Target, Type II secretion system protein GspE N-terminal domain-containing protein from Actinomycetota: MTEPMRLGDPIPVHLRQKPRLQLGELLIEKGLITPTQLGEALTERREHGGLLGEALVRLGFVFEDELARTLAEQAGVPFVNLDANSVDRYAAGTLPRSLGESLPALPVRFAREGGLVVAVADPTDETLLPQLQTAISCPIVLMVAAASSIRNIWRSFPAVA

Starting minibinder: SPIPEELLSPEEREELRELRERQFRINFLIFVLFLREQMAKAKAEALAAGAPGGSPSAEAFKAFLDKMAEEHPQQMESSR

All structures were computer models, and their binding effects were predicted rather than measured.

## Candidate 1: A58→Q and F61→T

Together, A58→Q and F61→T in the binder's second helix were predicted to weaken binding. A58 had rested against target G114, while F61 had spanned target F110, G114, G115, C138 and P139. The candidate could not be placed reliably on the target. Losing the broad aromatic ring was a plausible cause, although the larger glutamine may also have contributed.

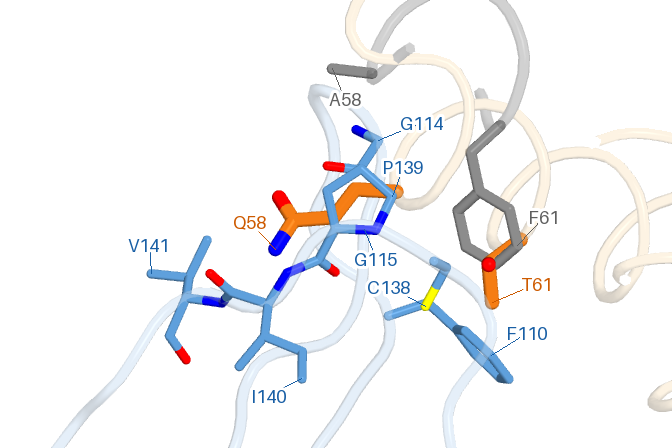
F61→T and A58→Q overlaid on the earlier pose near target F110, G114, G115, C138 and P139, with old side chains gray, new ones orange and target residues blue. In every panel, a dashed line is a polar contact in that particular model; the discussion ignores those that don't recur across predictions.

## Candidate 2: L29→Q and F31→L

With L29→Q and F31→L in the binder's first helix, predicted binding was weaker. L29 had touched target V160, and F31 had lain against target Y90. No dependable complex emerged, and the cost of a polar side chain beside valine could not be separated from that of removing an aromatic pairing.

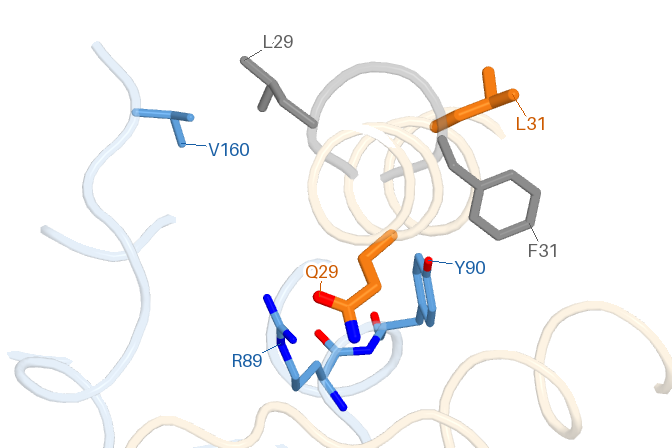
F31→L and L29→Q overlaid on the earlier pose, with target R89, Y90 and V160.

## Candidate 3: R36→T

The first-helix change R36→T was predicted to be deleterious. The arginine had hydrogen-bonded to the backbone of target G93 and leaned on target P96. Threonine was probably too short to do either, though the new arrangement was uncertain.

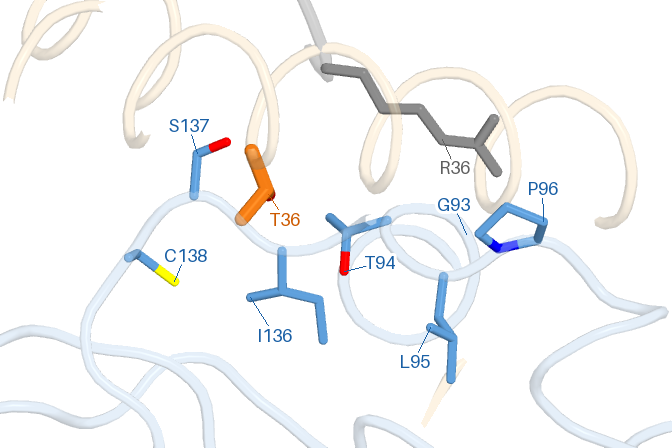
R36→T overlaid on the earlier pose, near target G93, T94, L95 and P96.

## Candidate 4: F31→M and K43→R

The candidate carrying F31→M and K43→R, both in the first helix, was predicted to bind more weakly. F31 had met target Y90 and K43 had met target S137, but their replacements could not be located with confidence. Keeping hydrophobicity and charge was not enough, which suggested that shape mattered at one or both positions.

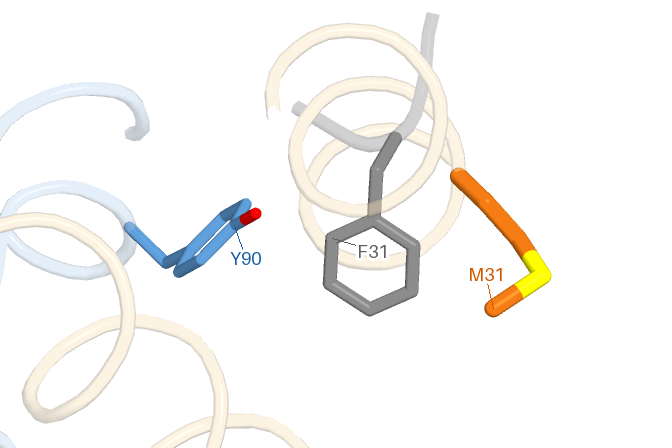
F31→M overlaid on the earlier pose, beside target Y90.

## Candidate 5: R36→S

R36→S in the binder was predicted to weaken binding, and left its orientation unresolved. Like threonine, serine offered a hydroxyl on a short side chain. Both results fitted the idea that reaching target G93 and P96 took arginine's length as well as its ability to donate hydrogen bonds.

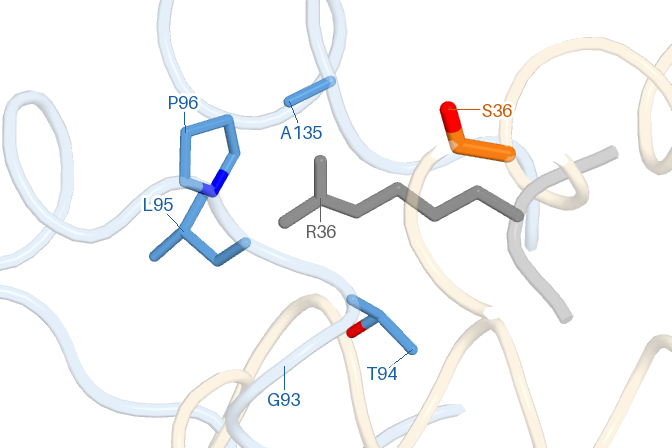
R36→S overlaid on the earlier pose, near target G93, T94, L95 and P96.

## Candidate 6: S57→M

Predicted binding was weaker after S57→M, in the loop before the binder's second helix, so the starting design remained the incumbent. The serine had only grazed target P139, and the candidate had no trustworthy placement. So faint a contact did not explain the loss.

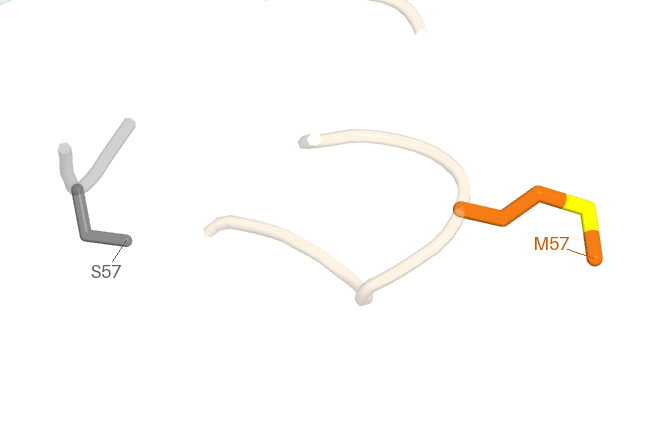
S57→M overlaid on the earlier pose, with no target residue near enough to draw.

## Candidate 7: L33→P

L33→P in the first helix was predicted to strengthen binding greatly, and this candidate became the incumbent. The leucine had made no consistent target contact, and the proline merely brushed target V160. Further along the helix, however, binder F24 gained packing against target Y90 and P158, and binder F28 against target G93.

Proline lacks a backbone amide hydrogen and often bends or breaks a helix. Here it may have adjusted the helix so that these phenylalanines sat better on the target.

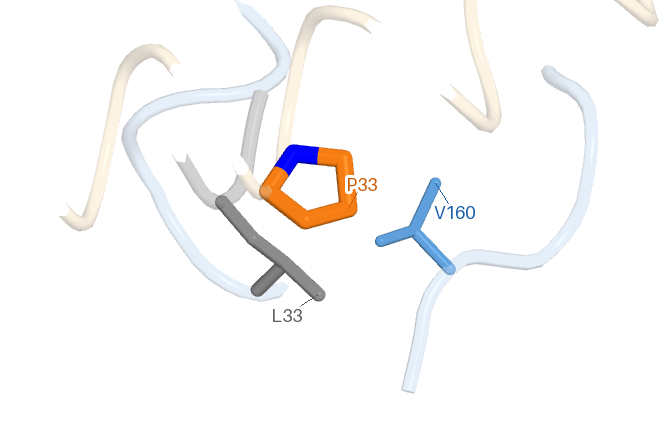
L33→P, with target V160.

## Candidate 8: F28→Y and Q75→F

Combining F28→Y in the first helix with Q75→F in the binder's tail was predicted to be deleterious. F28 had contacted target R89, Y90, G93, F157, P158 and V160; tyrosine lost Y90 and F157. Binder position 75 met target Y90 before and after.

Elsewhere, binder P33 settled against target V160, but binder M39 left target C138, and binder S78 lost its packing and hydrogen bond with target D88. The added hydroxyl may have displaced the ring at position 28, though neither change was tested alone.

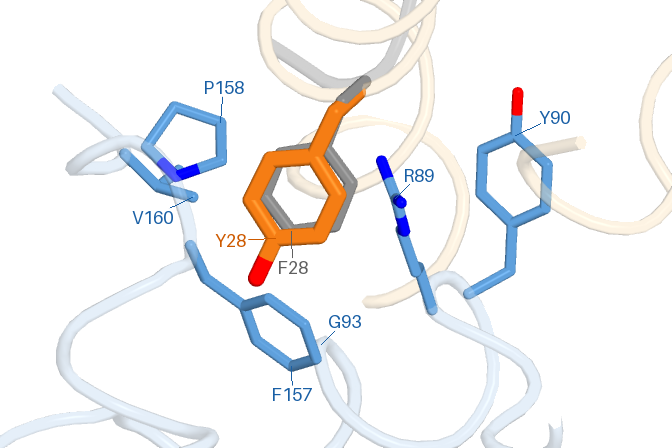
F28→Y among target R89, Y90, G93, F157, P158 and V160.

## Candidate 9: S55→M and S79→Y

With S55→M in the loop between the helices and S79→Y in the tail, the binder was predicted to bind more tightly. Both changes joined P33 in the new incumbent.

S55 had scarcely reached target Q133, whereas methionine packed against target Q133, S137 and C138. Y79 kept serine's partner, target F110, but offered it an aromatic ring. Binder V32 also gained target Y90, and binder L35 gained target F110. In exchange, binder F24 left target P158, and hydrogen bonds disappeared between binder R36 and the target A161 backbone and between binder S78 and target D88. Broader packing probably outweighed these losses, but neither change could be credited individually.

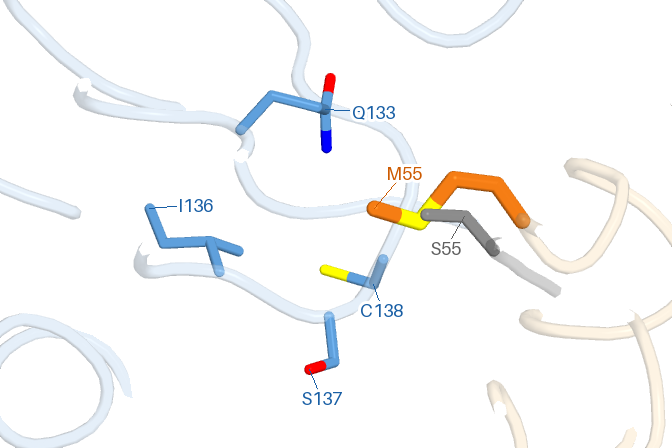
S55→M, with target Q133, I136, S137 and C138.

## Candidate 10: F34→Y

F34→Y in the first helix was predicted to be neutral and was not kept. Neither ring engaged the target consistently, which probably left room for the hydroxyl. Binder F24 regained target P158 without a clear benefit.

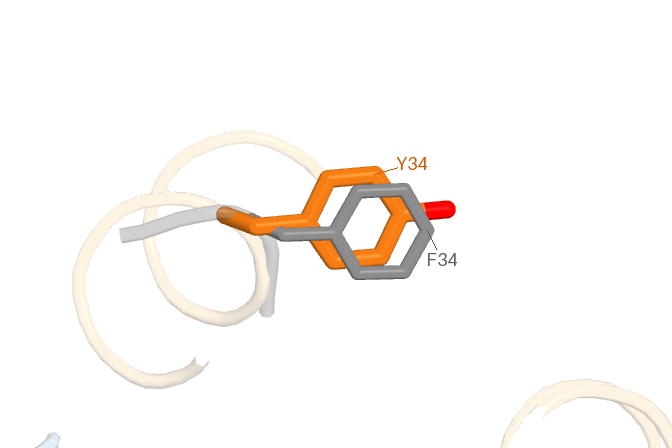
F34→Y, with no target residue near enough to draw.

## Candidate 11: F31→N

Predicted binding was much weaker with the binder change F31→N. The phenylalanine had packed against target Y90, and with asparagine no reliable complex formed in the model. Unlike the earlier paired changes, this one isolated position 31, suggesting that a small polar amide could not replace the ring's broad nonpolar surface.

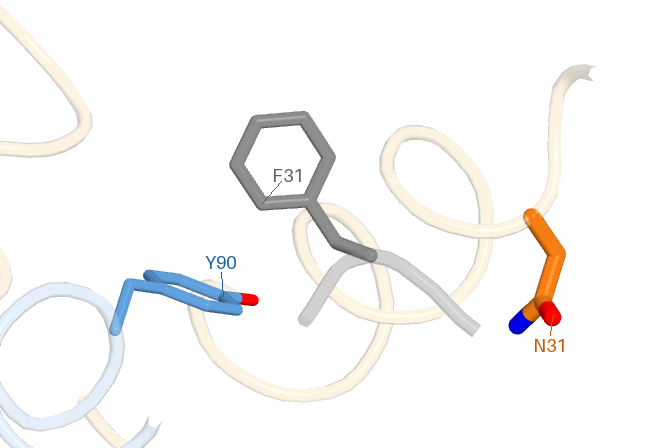
F31→N overlaid on the earlier pose, beside target Y90.

## Candidate 12: N27→M

N27→M in the first helix was predicted to weaken binding sharply. The asparagine had only skimmed target Y90. A longer side chain may have crowded the neighboring aromatic contacts, but the candidate's placement was too uncertain to show this.

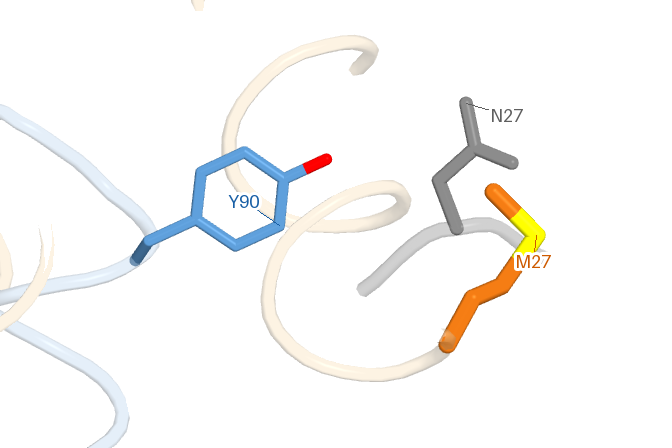
N27→M overlaid on the earlier pose, beside target Y90.

## Candidate 13: M55→Q

The loop change M55→Q left predicted binding about the same, so the incumbent kept methionine. Glutamine preserved the packing against target Q133, S137 and C138. It also hydrogen-bonded to the target's Q133 side chain and to the backbones of Q133, I136 and C138. These bonds may only have repaid the cost of removing polar groups from water.

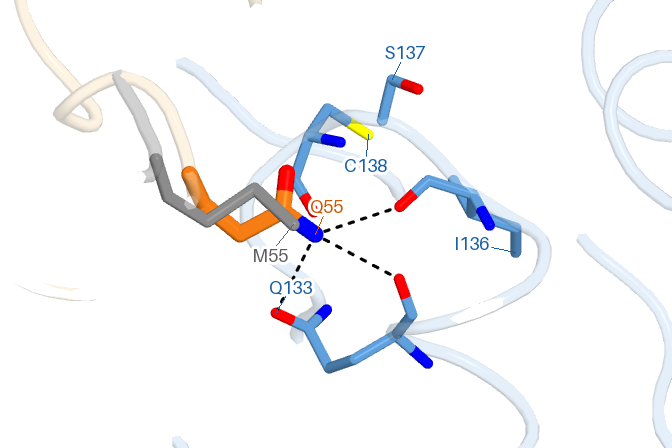
M55→Q, with target Q133, I136, S137 and C138.

## Candidate 14: M39→N

M39→N in the first helix was predicted to be strongly deleterious. Methionine had bridged target T94, S137 and C138, and no convincing binding mode remained without it. The shorter, polar asparagine probably could not fill that space.

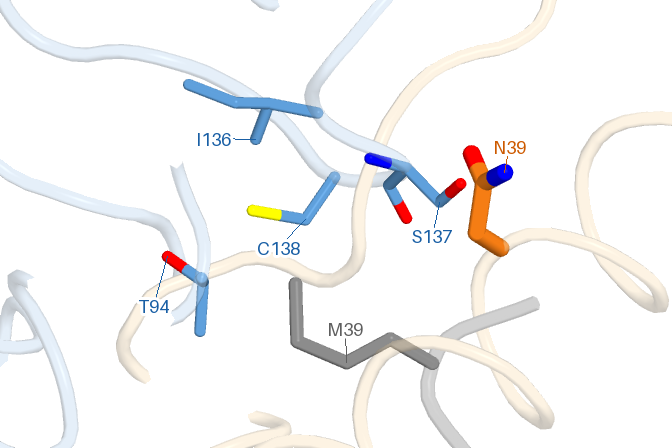
M39→N overlaid on the earlier pose, with target T94, I136, S137 and C138.

## Candidate 15: N27→T

The binder change N27→T was predicted to be neutral and was not carried forward. Threonine turned a glancing contact with target Y90 into packing, while binder R36 lost its hydrogen bond to the target G93 backbone. Set beside the methionine result, this suggested that position 27 tolerated compact side chains.

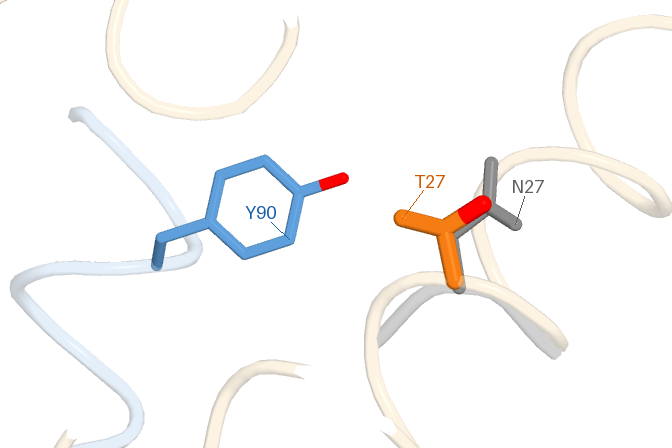
N27→T, with target Y90.

## Candidate 16: K62→H

With K62→H in its second helix, the binder was predicted to bind far more weakly. Lysine had lain along target R112 and E113; histidine's contacts could not be established. The shorter, mostly uncharged ring may have lost both lysine's reach and its attraction to the glutamate.

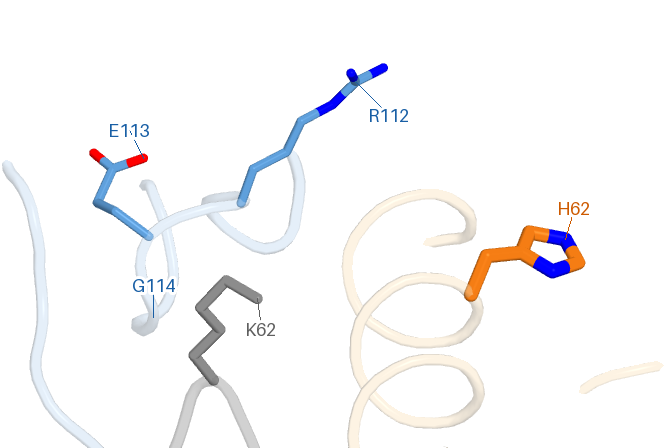
K62→H overlaid on the earlier pose, with target R112, E113 and G114.

## Candidate 17: V32→L

After V32→L in the first helix, predicted binding was much weaker. Valine had nestled against target Y90 and G93, and the candidate found no well-defined fit. Because glycine allows a close approach to the backbone, there may have been no room for leucine's extra carbon.

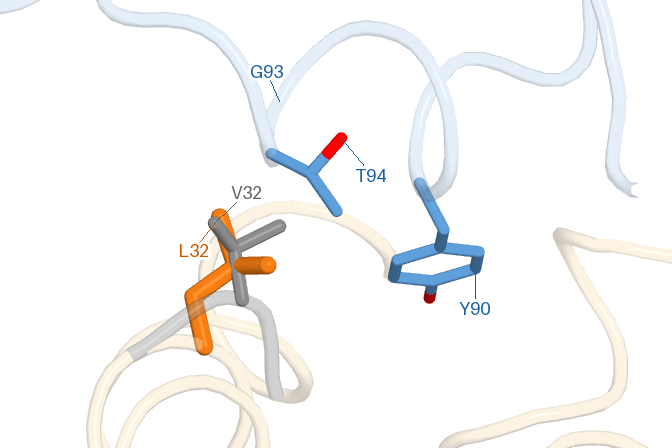
V32→L overlaid on the earlier pose, with target Y90, G93 and T94.

## The best design

Candidate 9, carrying L33→P, S55→M and S79→Y, ranked highest and was predicted to bind far more tightly than the start.

Final sequence: SPIPEELLSPEEREELRELRERQFRINFLIFVPFLREQMAKAKAEALAAGAPGGMPSAEAFKAFLDKMAEEHPQQMESYR

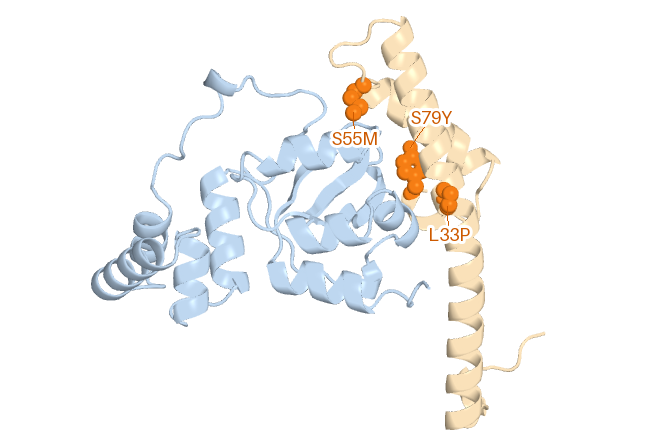
The final complex, with the target pale blue, the binder pale orange and side chains that differ from the start as orange spheres.

## What the predictions favored

The predictions favored a largely hydrophobic helix face against target R89, Y90, G93 and T94. Binder F24, F28 and F31 gathered around target Y90, with the clearest evidence for a ring at position 31. The same face favored compact valine at 32, long arginine at 36 near the target G93 backbone, and methionine at 39 reaching toward target S137 and C138. Proline at binder position 33 helped greatly, apparently indirectly. Binder E21 also formed a modelled salt bridge with target R89, though it was never varied.

Around target F110, the best design placed binder L35, F61, L65, M76 and Y79, none tested singly, with lysine preferred to histidine at 62 beside target R112 and E113. At binder position 55, methionine and glutamine served about equally against target Q133, S137 and C138.

The predictions argued against short polar side chains at binder positions 31, 36 and 39, longer ones at 27 and 32, and methionine at 57. Overall, they appeared to reward side chains of fitting size and shape more than additional hydrogen bonds.